Replacements in a nanobody designed against major sperm protein

The target was major sperm protein 19/31/40/45/50/51/53/59/61/65/81/113/142 of Caenorhabditis elegans. Its site comprised several strands, their connecting loops and part of a helix. All structures and effects on binding came from computation, and none was measured.

Target sequence: AQSVPPGDIQTQPGTKIVFNAPYDDKHTYHIKVINSSARRIGYGIKTTNMKRLGVDPPCGVLDPKEAVLLAVSCDAFAFGQEDTNNDRITVEWTNTPDGAAKQFRREWFQGDGMVRRKNLPIEYNP

Starting nanobody: QVQLQESGGGLVQAGGSLRLSCTTSGRTFRNAIMSWFRQAPGEEREFVGAIGGLGTSTYYADSVKGRFTISRDNAKNTFYLQMNSLKTEDTAVYYCAATNYFGFESGSAQDYWGQGTQVTVSS

In silico complex, binder last:
């Protein structure tokens, strides 16, 4: 059941997330995550900085070919004074167990199953 | 220091309702994934539910789904757990937590935890 590596996902944007100045108010952008694999996956989202960056939903389940729209937010911050060089969103995903209900379970990421990751760096335009 | 402070716990009869609050210090948690956990005596800490950073997505453990509702008010830096149809099995210390990921693992170096509030459900 968990011996098969998770297949691919696709993201839109595919390589990076771009935020634009000014950074004196909250910005919210959306990214799309698509399960392009043949199996149902569970996914979870990590950020590098919970003070600056937010994500909603933080986790979920996607059938093959299903997509989710993630809100990615950035609070106001002192652009040019704070270190943003390593800011990113990470999508983690794994196959769901055979027969599991379509309901995210955090235990899927705590076991021995293979977890794949895709990083989306954040670029802050001046 | 950054702190989370739970309130609203107490004694309630089975079938009753109770609303817990978690107030965050400052504005540093407005984007965090906020979660509730609980721990009964002699048990491991159990996930109850979580809400995403924008307050639109929620997730609940099966044991509380349909009875508990999580919400947040970022303007007040407050995170809520509305507990309805309470059962004696819901008796526990309830903790709020702030994380930068799907919010379900304890012990992460980036997690912030409150001190807990006792909920006791009598028959």
């Amino acid at each position: 059941a968990q011996s098969v590596p998770p297949g691919d996902i696709q993201t839109q944007p595919g390589t990076k997330i771009v935020f634009n100045a000014p950074y004196d108010d909250k910005h919210t952008y959306h990214i799309k995550v698509i399960n392009s694999s043949a199996r149902r996956i569970g996914y979870g989202i990590k950020t590098t900085n919970m003070k600056r960056l937010g994500v909603d939903p933080p986790c979920g389940v996607l059938d093959p070919k299903e997509a989710v729209l993630l809100a990615v937010s950035c609070d106001a911050f002192a652009f040019g004074q704070e270190d943003t060089n390593n800011d990113r969103i990470t999508v983690e995903w794994t196959n769901t167990p055979d027969g599991a209900a379509k309901q995210f379970r955090r235990e899927w990421f705590q076991g021995d199953g293979m977890v794949r990751r895709k990083n989306l760096p954040i670029e802050y335009n001046p | 220091q950054v702190q989370l402070q739970e309130s609203g716990g107490g004694l309630v009869q089975a079938g009753g309702s109770l609303r817990l609050s978690c107030t965050t210090s400052g504005r540093t948690f407005r984007n965090a994934i906020m979660s509730w956990f609980r721990q009964a005596p002699g048990e491991e800490r159990e996930f109850v539910g979580a809400i995403g950073g924008l307050g639109t997505s929620t997730y609940y453990a099966d044991s509380v789904k349909g009875r508990f509702t999580i919400s947040r008010d970022n303007a007040k830096n407050t995170f809520y757990l509305q507990m309805n149809s309470l059962k004696t099995e819901d008796t526990a210390v309830y903790y709020c937590a702030a994380t930068n990921y799907f919010g379900f693992e304890s012990g992460s170096a980036q997690d912030y935890w409150g001190q807990g509030t006792q909920v006791t459900v009598s028959s």

Numbering runs sequentially along each chain, without an antibody scheme. Initially, the binder's CDR1 lay against target M50 to G54, CDR2 hydrogen-bonded to target D56, and CDR3 touched target K46, T47, M50, P58 and C59. Each step was compared with the baseline, the best design up to that point.

Step 1. F102W in CDR3 slightly improved predicted binding and entered the baseline. Phenylalanine had rested on target P58 and C59. Tryptophan reached target G44, I45, F104, R106 and F109, paired its backbone with I45 and hydrogen-bonded to E92. Its larger ring and NH donor probably suited this partly polar pocket.

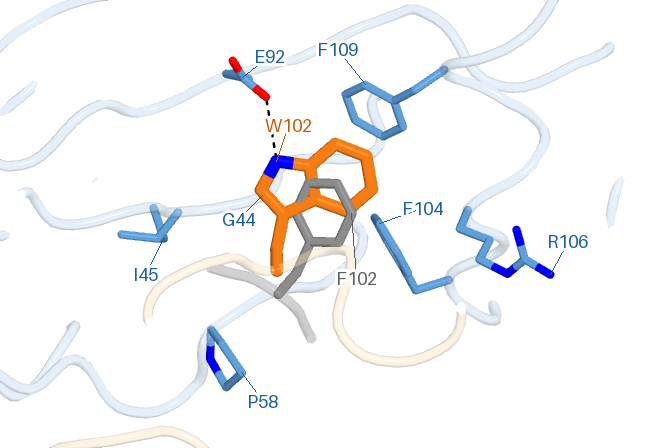
F102W (old side chain gray, new orange) with target G44, I45, P58, E92, F104, R106 and F109 (blue). Only one of the repeated predictions is pictured each time, with dashes for its possible hydrogen bonds; the description keeps to bonds found in a majority of the models.

Step 2. With N100S in CDR3, predicted affinity was essentially unchanged, and asparagine stayed. Serine kept the backbone pairing with target T47 and contact with M50, but lost the side-chain hydrogen bond to T47. Neighboring binder residues gained some contacts and lost others, perhaps evening the balance.

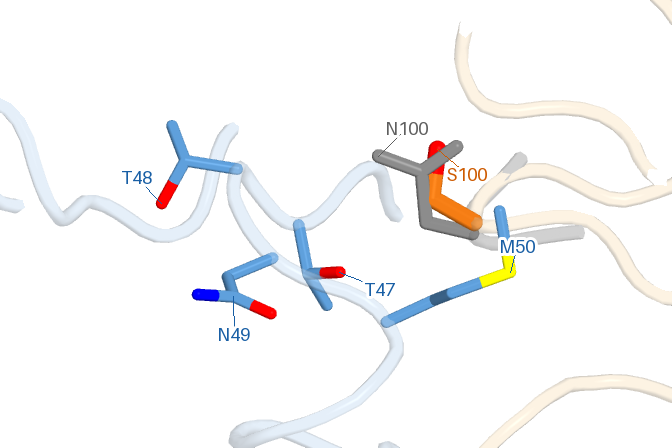
N100S with target T47, T48, N49 and M50.

Step 3. In the T99L variant, modelled binding was far weaker than in the baseline, and the replacement was dropped. This CDR3 threonine had only grazed target M50. Leucine gave no reliable complex, so crowding by the larger side chain remained a conjecture.

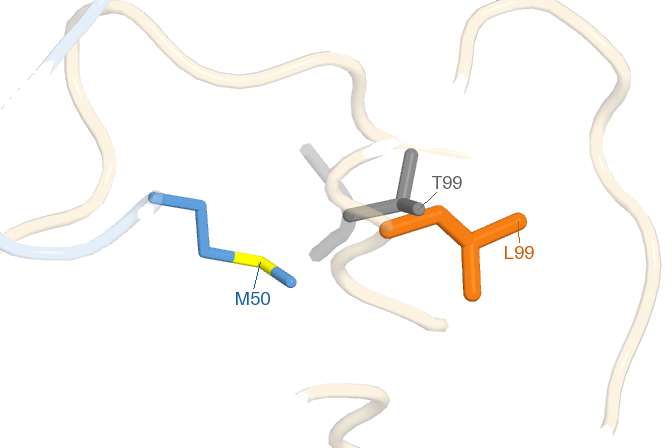
T99L near target M50.

Step 4. The binder carrying G55N in CDR2 and A98K in CDR3 fell far below the baseline in predicted binding and was discarded. The glycine backbone had hydrogen-bonded to target D56, while the alanine had brushed target M50. The variant could not be placed confidently, and either enlargement might have been responsible.

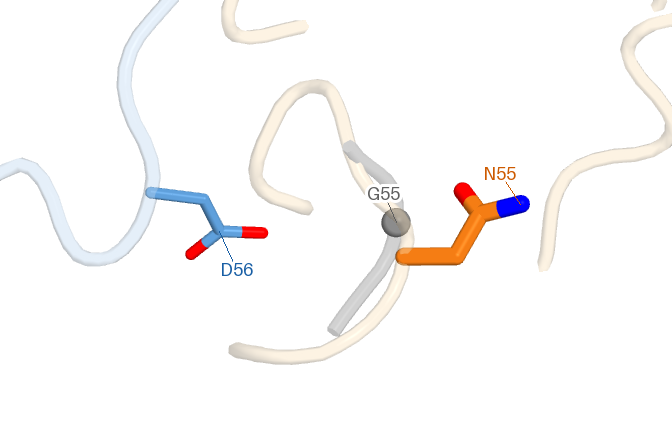
G55N beside target D56.

Step 5. The T56K variant was expected to bind about as well as the baseline and was not kept. In CDR2, lysine preserved the backbone hydrogen bond to target D56 but exchanged threonine's side-chain bond for packing. Despite the opposite charges, it formed no salt bridge there.

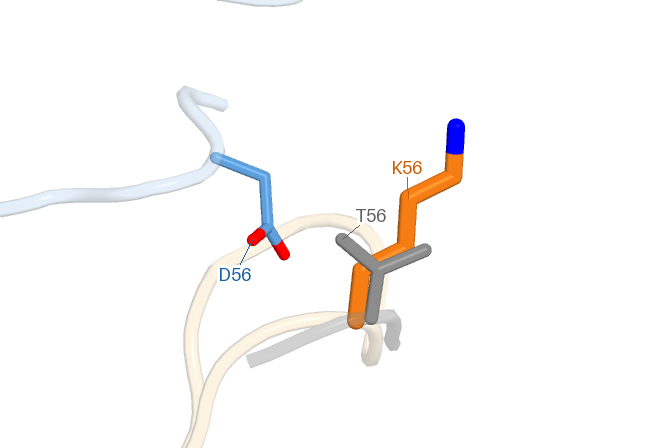
T56K beside target D56.

Step 6. W102R greatly reduced predicted binding, so tryptophan remained. No dependable structure emerged to show what became of its contacts with target I45, E92, F109 and their neighbors. A flexible, charged side chain was probably a poor substitute for the broad aromatic face.

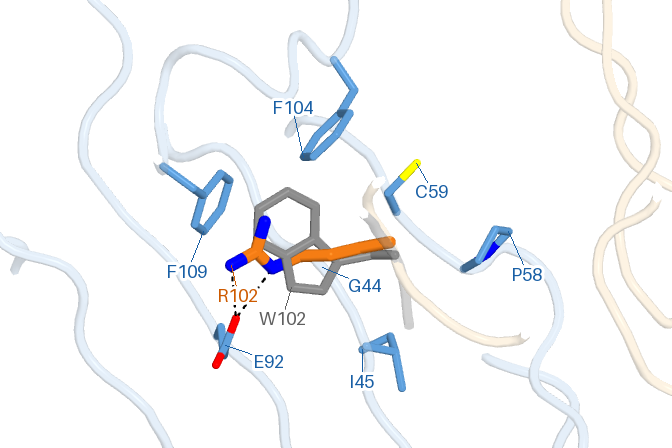
W102R with target G44, I45, P58, C59, E92, F104 and F109.

Step 7. Once F29L was in CDR1, computed affinity was lower, and the baseline stood. Both side chains lay against target M50. Elsewhere, among other shifts, binder N100 lost contact with M50 and binder W102 lost its backbone pairing with target I45, suggesting an indirect cost.

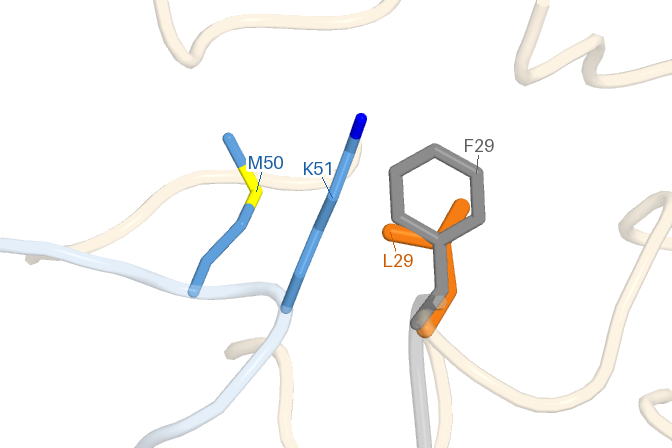
F29L with target M50 and K51.

Step 8. In the variant combining N31T in CDR1 and G103D in CDR3, predicted binding was stronger, and both were carried forward. Asparagine had hydrogen-bonded to target S73 and the R52 backbone; threonine instead bonded to the backbones of target M50 and L53. Aspartate formed a salt bridge with target R106, where glycine had made no lasting contact. Both were plausible contributors, but neither was tested alone.

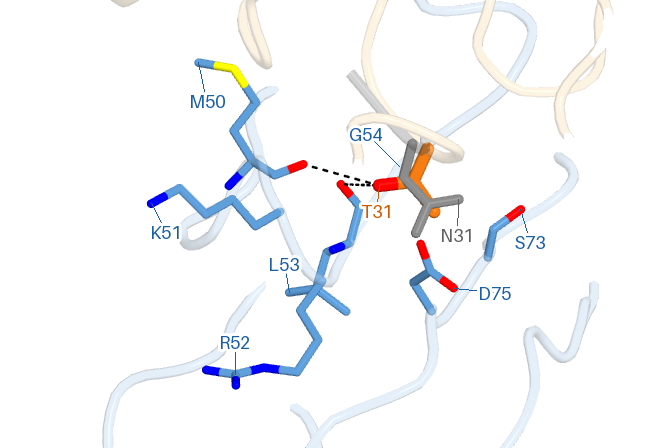
N31T with target M50 to G54, S73 and D75.

Step 9. The binder carrying F29L, now on the updated baseline, outperformed it in predicted binding, and leucine was adopted. Like phenylalanine, it rested on target M50, so the contacts did not explain the gain. The contrast with step 7 suggested a dependence on N31T, G103D or both.

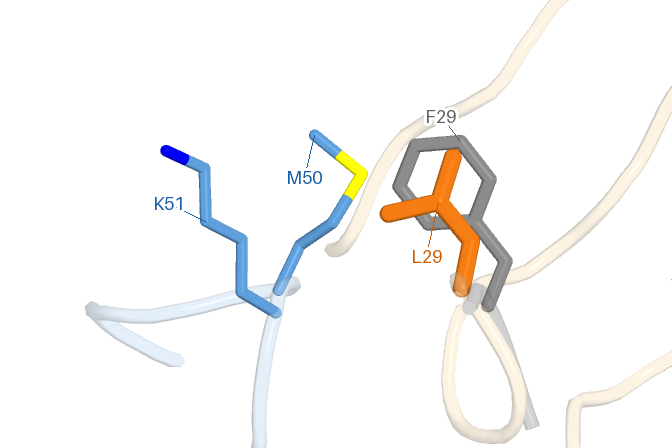
F29L with target M50 and K51.

Step 10. The variant with R30S in CDR1 and Q110Y in CDR3 was predicted to bind about as well as the baseline, and neither replacement was retained. Serine kept the backbone hydrogen bond to target K26 and traded arginine's salt bridge with target D75 for a hydrogen bond. Binder position 110 made no persistent contact in either form.

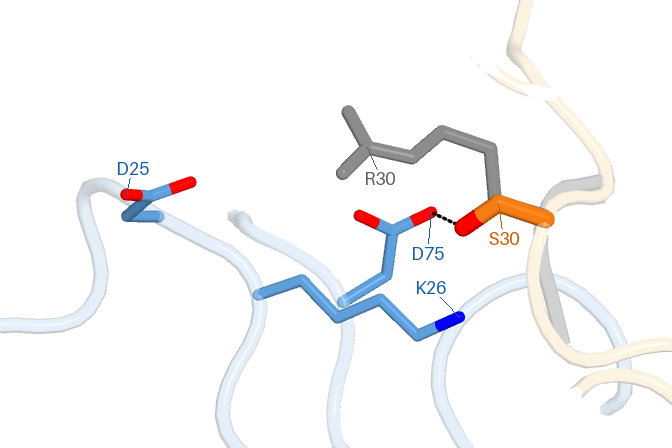
R30S with target D25, K26 and D75.

Step 11. Together, W102R and D103Q sharply reduced computed binding and were rejected. They removed the ring that had occupied the pocket and the charge that had paired with target R106, leaving no trustworthy model. Arginine alone had been damaging in step 6, so glutamine's share could not be judged.

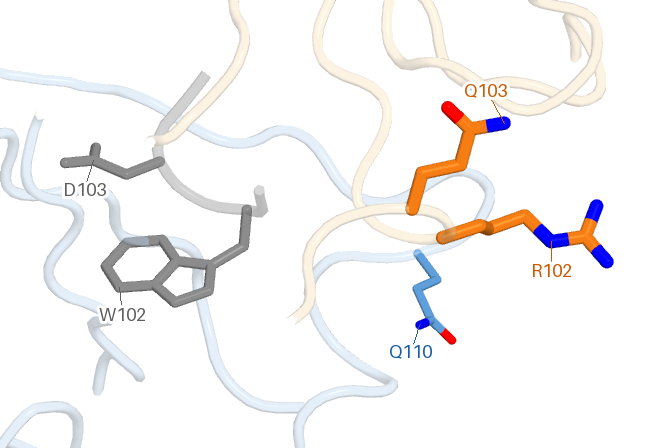
W102R and D103Q near target Q110, with the old binder laid onto the new pose.

Step 12. With T99S in the sequence, expected affinity hardly moved, and threonine was kept. Both residues only skimmed target M50. Taken with step 3, this suggested that the position accepted a small hydroxyl-bearing side chain more readily than a larger hydrophobic one.

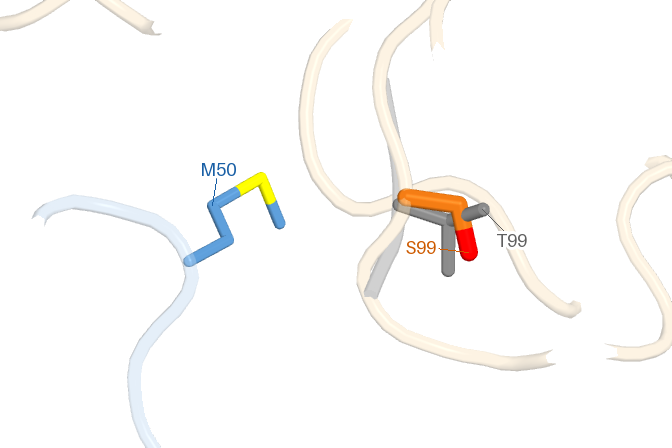
T99S near target M50.

Step 13. In the N100Y variant, the modelled association was far weaker, and the baseline was unchanged. Asparagine had bonded to target T47 through both backbone and side chain while touching M50. Tyrosine yielded no credible arrangement; since serine had been tolerated, bulk was the likelier problem.

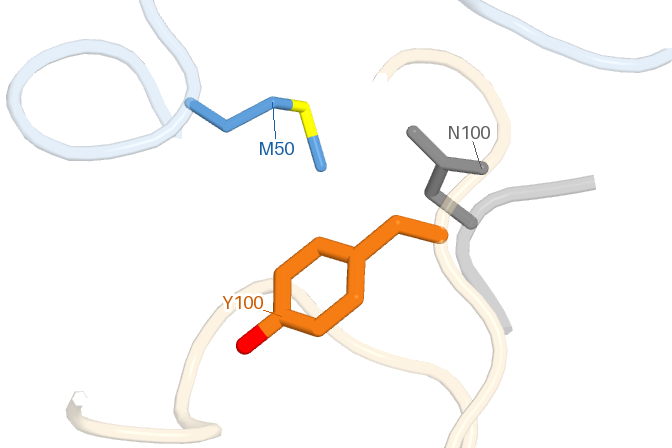
N100Y near target M50, with the old binder laid onto the new pose.

Step 14. The binder carrying G53A in CDR2 surpassed the baseline in predicted binding and replaced it. Glycine had made only glancing contact with target K26 and D56. Alanine settled against target G54, and its backbone hydrogen-bonded to D56, as did that of binder G55. The methyl group may have filled a small gap and steadied the loop.

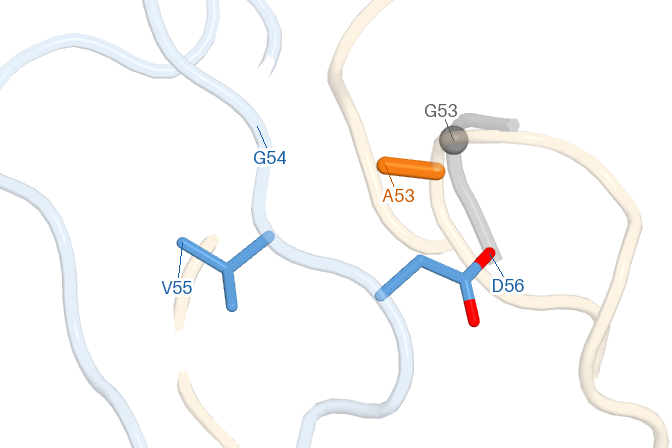
G53A with target G54, V55 and D56.

Step 15. The W102F variant was expected to bind far less tightly than the baseline and was set aside. Phenylalanine retained much of the packing but lost the hydrogen bonds to target I45 and E92, and binder N100 lost its backbone pairing with target T47. The penalty exceeded the slight gain of step 1, suggesting that the interface had come to rely more on tryptophan.

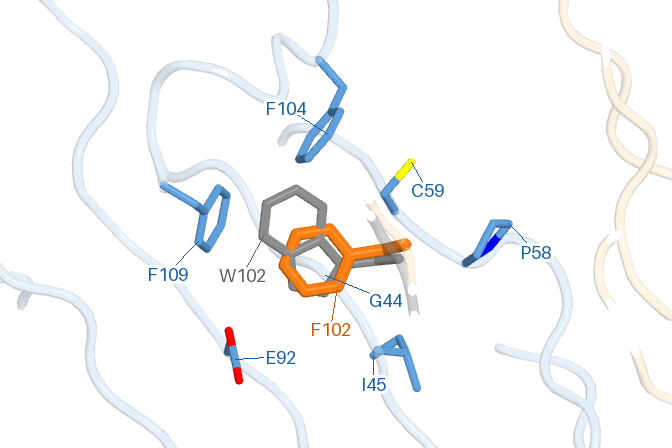
W102F with target G44, I45, P58, C59, E92, F104 and F109.

The best design came from step 14 and combined F29L, N31T, G53A, F102W and G103D. Its interface was modelled with confidence, and its predicted binding was far better than the starting nanobody's.

Final sequence: QVQLQESGGGLVQAGGSLRLSCTTSGRTLRTAIMSWFRQAPGEEREFVGAIGALGTSTYYADSVKGRFTISRDNAKNTFYLQMNSLKTEDTAVYYCAATNYWDFESGSAQDYWGQGTQVTVSS

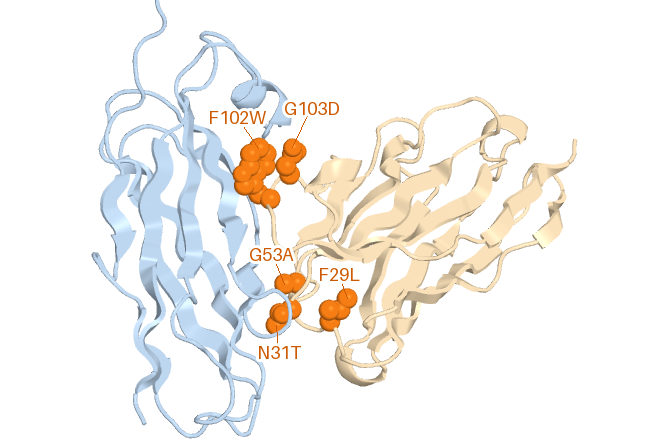
The final complex, with the target pale blue, the binder pale orange and side chains differing from the start as orange spheres.

Overall, the predictions favored tryptophan at binder position 102, combining aromatic packing around target I45, F104 and F109 with a hydrogen bond to E92. They also favored a compact polar residue at binder 100 facing target T47, and alanine at binder 53 within a CDR2 whose backbone gripped target D56. Binder T31 and D103 were favored as a pair, supplying hydrogen bonds to the target backbone and a negative charge opposite R106. Leucine at binder 29, against target M50, was preferred only with that pair present. The changes to avoid were arginine or phenylalanine at binder 102, bulky residues at 99 or 100, and G55N combined with A98K.